Shaping a minibinder against TsaE

How does a small helical protein hold a surface where charged and greasy side chains lie side by side? The site on TsaE, a tRNA threonylcarbamoyladenosine biosynthesis protein, mixes arginines and acidic residues with leucines and a tyrosine, across loops, strands and helices. A binder has to cover the hydrophobic parts without leaving buried polar groups unpartnered.

The target sequence is: MPAFPPDTGPLKTGHLDTGPSEPGSFETGQSRLLRGPEEQRQFGAALAPTLPPAAVLFLEGELGAGKTTLTSGLIGALGFGGPVTSPTYALIHAYPTPAGRVLHVDAYRVRSVQELYELDLEDLIVGSRLSVVEWGERLYADYPDAMILRLEHLDGEEDVRRVTRLR

The starting binder, 77 residues long, is: SEAVKLLRKLLRKDEGIMREIGDQITPAERAALESSYATADRILANPGGASDEEIEDAIHEIVRDMTRTQVAVIRRQ

In silico complex, binder last:
Amino acid sequence: MPAFPPDTGPLKTGHLDTGPSEPGSFETGQSRLLRGPEEQRQFGAALAPTLPPAAVLFLEGELGAGKTTLTSGLIGALGFGGPVTSPTYALIHAYPTPAGRVLHVDAYRVRSVQELYELDLEDLIVGSRLSVVEWGERLYADYPDAMILRLEHLDGEEDVRRVTRLR
Amino acid sequence: SEAVKLLRKLLRKDEGIMREIGDQITPAERAALESSYATADRILANPGGASDEEIEDAIHEIVRDMTRTQVAVIRRQ
């Protein structure tokens, strides 16, 4: 995988890839390299204020790709001071913050979107400041305005992750 | 099996959740969870007596019941 040409579309977006860092701006198709857990948390923290009320954020990536670390930065930037863990084996974790509730959702075990309706989880999402959803590809069509980020390991770069905005 | 291992991990995680919210759930919510946990306990007492499908369905039911309970607790806050 090429490490640095993040562009998969028109050349116009490539000009942003070569310029100085754009703090708080992260457009569809752009990528960033995150060196270690601290940069992963910092990216999440910088992203949090750009997300509108009741936003849904989808995170793609293999186990260990940095999804929980990025999420801890997001939740910390909203004022939560406690530990953040993956919801692994459970569907949700709810975090109270001064900015409102943050849901961390692992949709791996969701068999259909109808299950979310039957569990009233959609109402919780609407009432939350932010919902971070892992394994949510089945839900992409139901949340067309939601940002999708992909986190990837880079071969030979143990501490480096690439984050790409897919939507 | 991997499904049995996942079921054990799920039960341990749910024990933690119950320590946090157990005094906030209704008798009906508790009874539903206990029914799902009883199914899991039966499987774990004799794992070779359950198919992978049965184990996956038990996992799915526990996740669904605990999620419904957590959502209800949050909504009452």

Nothing here is measured in a lab: the structures are predicted, and each effect is judged by computation from the modelled interface. Every design is made from, and compared with, the best one so far, called the template.

At the start, the binder's first helix meets the target loop around Y89. Its third helix runs from the target's R109 and R111, past E115, L91 and L119, to D120, D123 and L124.

What does L10→M do in the first helix, where the binder's leucine rests against target Y89? The prediction is essentially unchanged, and the template stays. Methionine keeps the tyrosine contact, so it seems an adequate stand-in, although farther away binder Q70 loses target I92 and binder R75 loses its salt bridge to target D123.

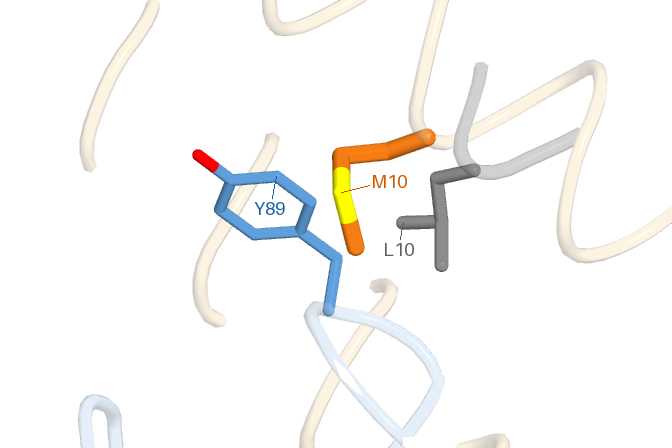
L10→M beside target Y89, with the old side chain in gray, the new one in orange and target residues in blue. Throughout, dashed lines are the polar contacts of just the one model drawn; only those that persist from model to model count as bonds in the text.

What about E56→M in the third helix, replacing a glutamate that forms a salt bridge with target R109? This is expected to hurt, and it is set aside. Methionine only grazes the target's R109 and R111, and a new salt bridge from binder R64 to target E118 does not make up the difference. The likely cost is that R109 loses a polar partner.

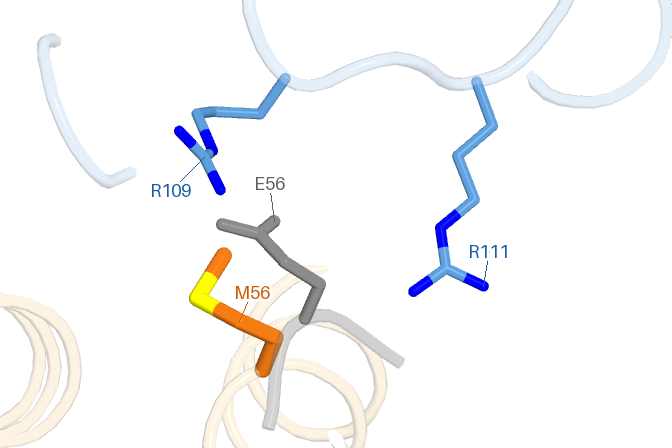
E56→M with target R109 and R111.

Binder H60, a turn along that helix, lies against target R111 and E115 and hydrogen-bonds to the latter. How does H60→W fare? It comes out behind in the prediction. Tryptophan spreads over the target's R109, V110, R111 and E115, but the hydrogen bond is gone. Broader contact apparently cannot replace a well-placed polar interaction.

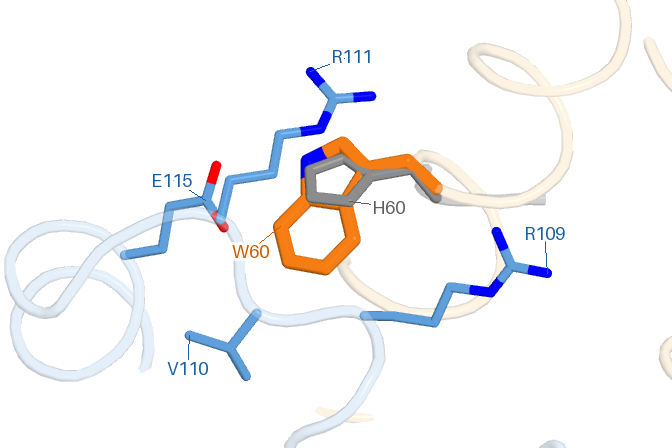
H60→W with target R109, V110, R111 and E115.

Near the far end of the third helix, V71 sits against target D120 and L124. What follows from V71→S? The substitution is computed to be unfavorable. Serine hydrogen-bonds to the backbone of target L119, and binder T67 and R75 pick up contacts, but the valine's own contacts disappear. The hydrophobic cover on L124 is probably worth more than these gains.

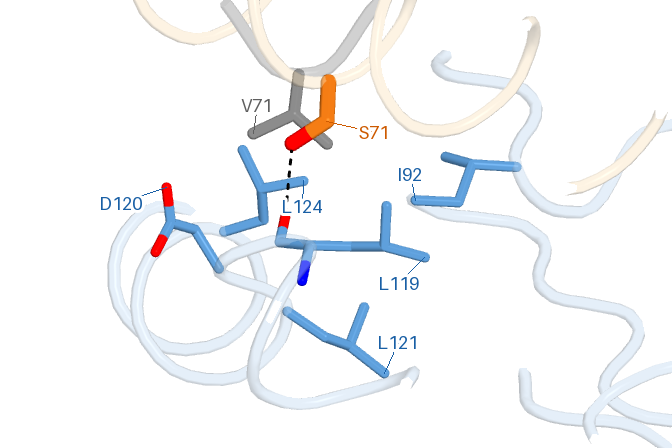
V71→S with target I92, L119, D120, L121 and L124.

What if H60→V puts a small, branched side chain in place of the histidine that touches target R111 and bonds to E115? The design falls behind the template in the prediction. Valine makes no lasting contact with the target, presumably because it is too short, and like tryptophan it leaves E115 without that hydrogen bond.

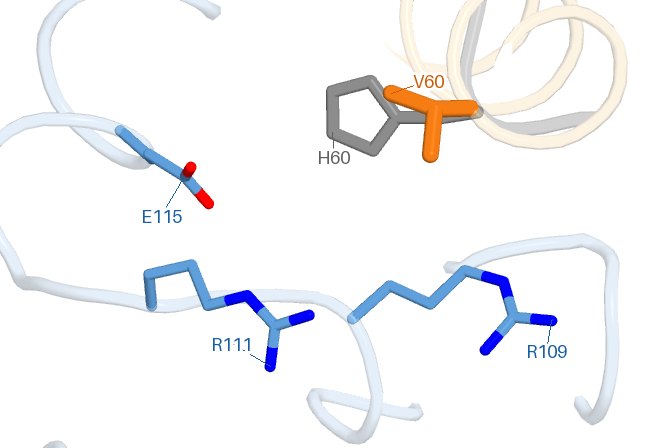
H60→V with target R109, R111 and E115.

Binder R68, in the third helix, leans on target L119. How does reversing its charge with R68→E turn out? It is expected to hurt. Glutamate still touches L119, and binder R64 gains contact with target E115, so lost contacts do not explain the result. One possibility is that a negative charge is unwelcome near the target's acidic E118 and D120.

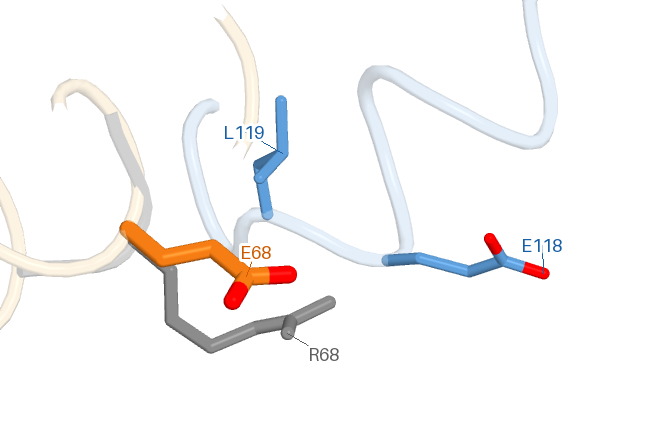
R68→E with target E118 and L119.

In the middle of the third helix, V63 only just reaches target Y89 and L91. What does V63→M bring? This design comes out ahead in the prediction and becomes the template. Methionine settles against target L91 and R109, its longer, flexible chain probably filling space that valine leaves open. Next door, binder R64 gains salt bridges to target E115 and E118, which may contribute, while binder I74 loses target A94.

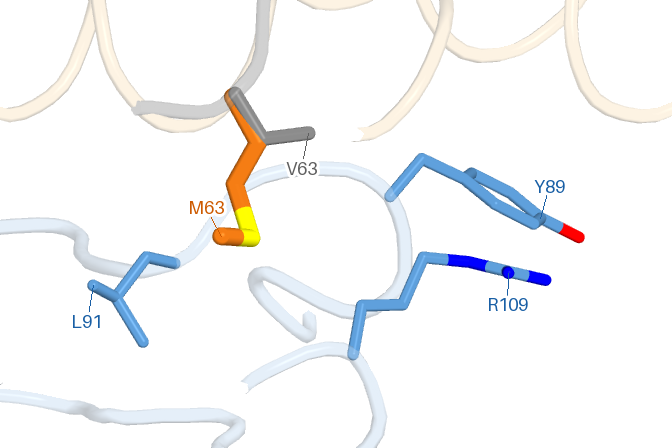
V63→M with target Y89, L91 and R109.

Binder R75, near the C-terminus, forms salt bridges with target D120 and D123 and touches L124. What is the effect of R75→L? The prediction hardly moves, so arginine is kept. Leucine lies against D123 and L124, and elsewhere binder K13 loses target P87. Salt bridges at the edge of an interface compete with water, which may be why nonpolar contact serves about as well.

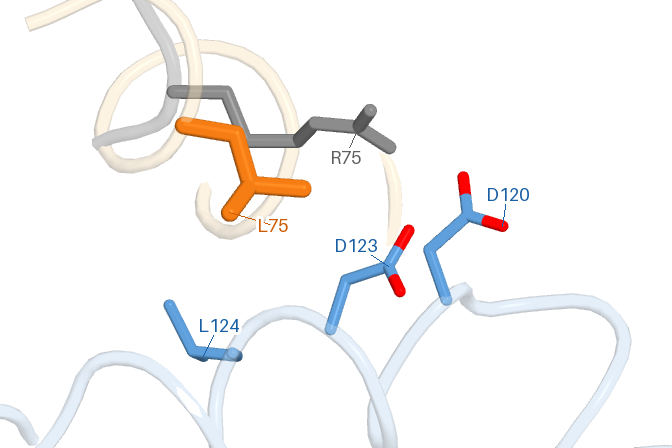
R75→L with target D120, D123 and L124.

What happens with E56→Q, which keeps the shape of the glutamate paired with target R109 but removes its charge? The computed result is level with the template, and glutamate stays. Glutamine hydrogen-bonds to R109. Set beside the methionine result, this suggests that the position needs a polar partner for the arginine, but not necessarily a full charge.

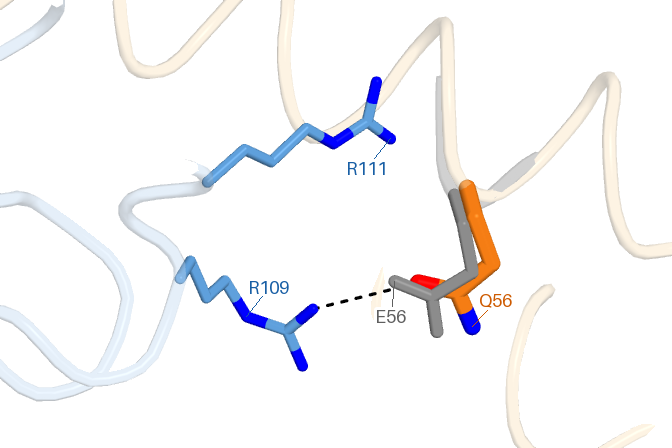
E56→Q with target R109 and R111.

Back in the first helix, binder L6 rests on target Y89. How does L6→N compare? It is computed to be favorable, and asparagine is carried forward alongside M63. The new side chain stays against the tyrosine and also hydrogen-bonds to it. Tyrosine offers a polar hydroxyl as well as a ring, and an amide probably makes fuller use of that mixed character than leucine can.

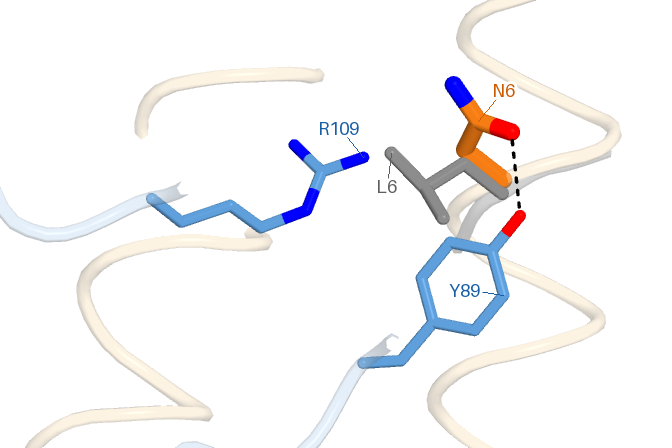
L6→N with target Y89 and R109.

In this template, binder V71 contacts target L124. Where does V71→Q, a longer and polar side chain, leave the design? It ends up behind in the prediction. Glutamine keeps L124 and hydrogen-bonds to the backbone of target L119 and D120, while binder K13 and E20 gain hydrogen bonds to target H93. The contacts alone would not suggest a loss. Since serine also falls behind, the spot seems to prefer a compact nonpolar residue, perhaps because polar groups give up too much water on entering it.

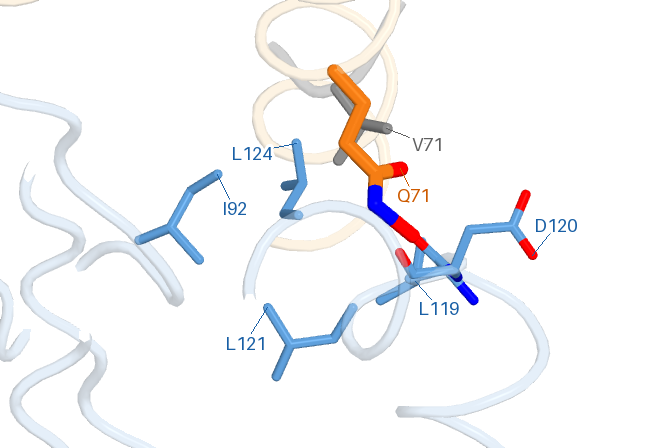
V71→Q with target I92, L119, D120, L121 and L124.

What does an aromatic ring do in R68→Y, where the binder's arginine lies along target L119? The substitution is computed to be unfavorable. Tyrosine scarcely reaches L119, so the rigid ring seems a poorer fit than the flexible chain. Both replacements at this position also remove a positive charge near acidic target residues, a possible shared cause, though R68 shows no salt bridge.

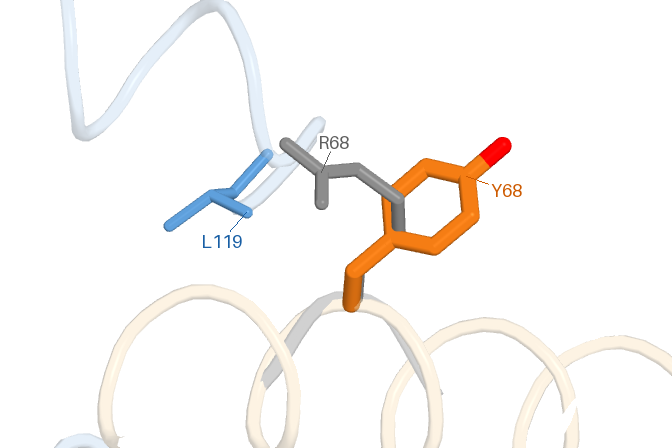
R68→Y with target L119.

Binder R64, in the third helix, now lies against target E115 and forms salt bridges with E115 and E118. What comes of R64→K? It is expected to help, and it joins N6 and M63 in the template. Lysine keeps the bridge to E115, gives up E118 and gains contact with target L119. Binder H60 no longer presses against E115 but keeps its hydrogen bond. The slimmer lysine may suit this border better, with its charge on the glutamate and its carbon chain on the leucine.

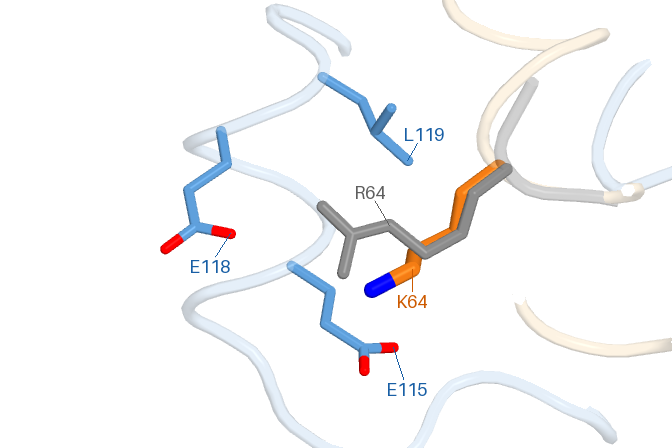
R64→K with target E115, E118 and L119.

What about R19→A, at a first-helix position with no persistent target contact? It makes no real difference to the prediction and is not adopted. Alanine does not engage the target either. It is well suited to a helix, and there is apparently no interaction here for it to disturb.

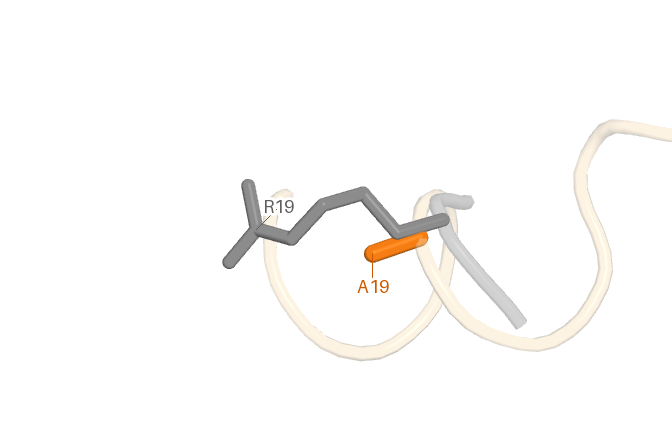
R19→A, with no target residue close enough to be drawn.

Binder H60 still touches target R111 and hydrogen-bonds to E115. How does a negative charge, H60→E, play out between them? The design comes out far behind in the prediction. Glutamate forms a salt bridge with R111, but the bond to E115 is lost, as is binder D57's own bridge to R111. Binder I59 loses target R109, and binder M63 shifts from target L91 to Y89, while binder V71 gains target D120. The new acid probably competes with D57 and repels E115, unsettling the neighboring contacts.

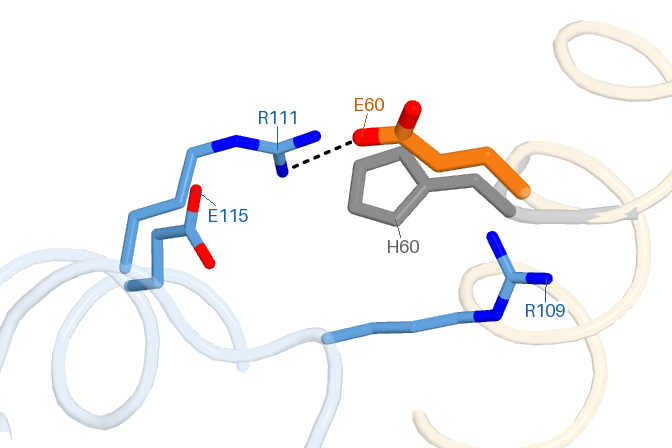
H60→E with target R109, R111 and E115.

What does L10→K do, putting a charged side chain where the binder's leucine meets target Y89? The prediction stays about even, and leucine remains. Lysine lies against the tyrosine and hydrogen-bonds to its backbone, while binder K13 loses target P87. Leucine, methionine and lysine all offer a stretch of hydrocarbon, which may be all this position requires.

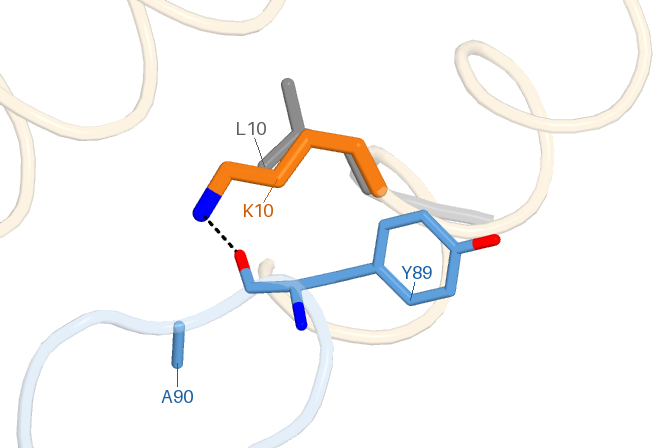
L10→K with target Y89 and A90.

Binder N6 both touches target Y89 and hydrogen-bonds to it. What does N6→L do now that K64 is in place? It is expected to hurt, so asparagine stays. Leucine contacts target Y89 and R109, and binder R75 gains target L124, but the hydrogen bond is lost. The comparison points the same way with either residue at binder position 64, which supports the inference that this bond matters.

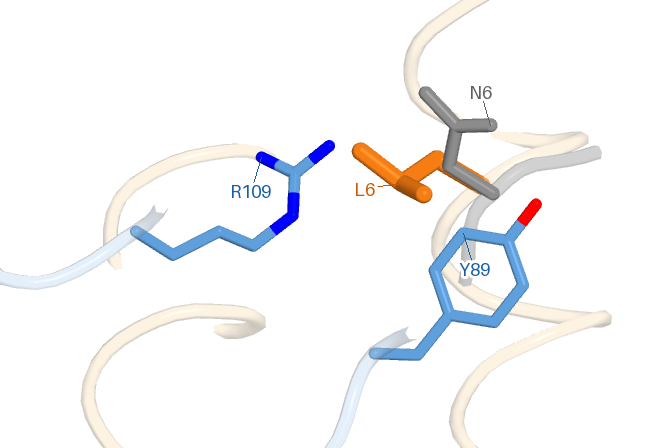
N6→L with target Y89 and R109.

The best design overall carries L6→N/V63→M/R64→K. It comes out far ahead of the start in the prediction, and its interface is modelled with confidence.

Its sequence is: SEAVKNLRKLLRKDEGIMREIGDQITPAERAALESSYATADRILANPGGASDEEIEDAIHEIMKDMTRTQVAVIRRQ

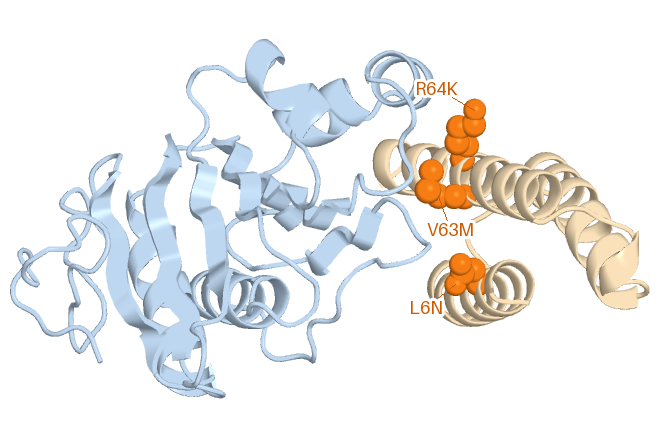
The whole final complex, with the target in pale blue, the binder in pale orange and the side chains that differ from the start as orange spheres.

So what does this target want from a binder? In the first helix, the predictions favor asparagine at position 6, able to hydrogen-bond to target Y89, beside a hydrocarbon stretch at 10. Binder K9 and K13 also hold this loop, though they are not varied here.

In the third helix, the predictions favor glutamate or glutamine at 56 for target R109, and histidine at 60 to sit by target R111 and bond to E115. They favor methionine at 63 to reach target L91 and R109, lysine at 64 to span target E115 and L119, arginine at 68 along L119, and compact, nonpolar valine at 71 against target L124. Binder D57, I59, T67, Q70 and I74 complete that face, but their preferences are untested. Position 75 accepts arginine or leucine, and position 19, away from the interface, arginine or alanine.

The predictions argue against a nonpolar residue at 56, a polar one at 71, an acid or an aromatic ring at 68, and losing the histidine at 60, above all to an acid. An added hydrogen bond or salt bridge is no guarantee of better predicted binding, since its worth appears to depend on what it displaces and what lies beside it.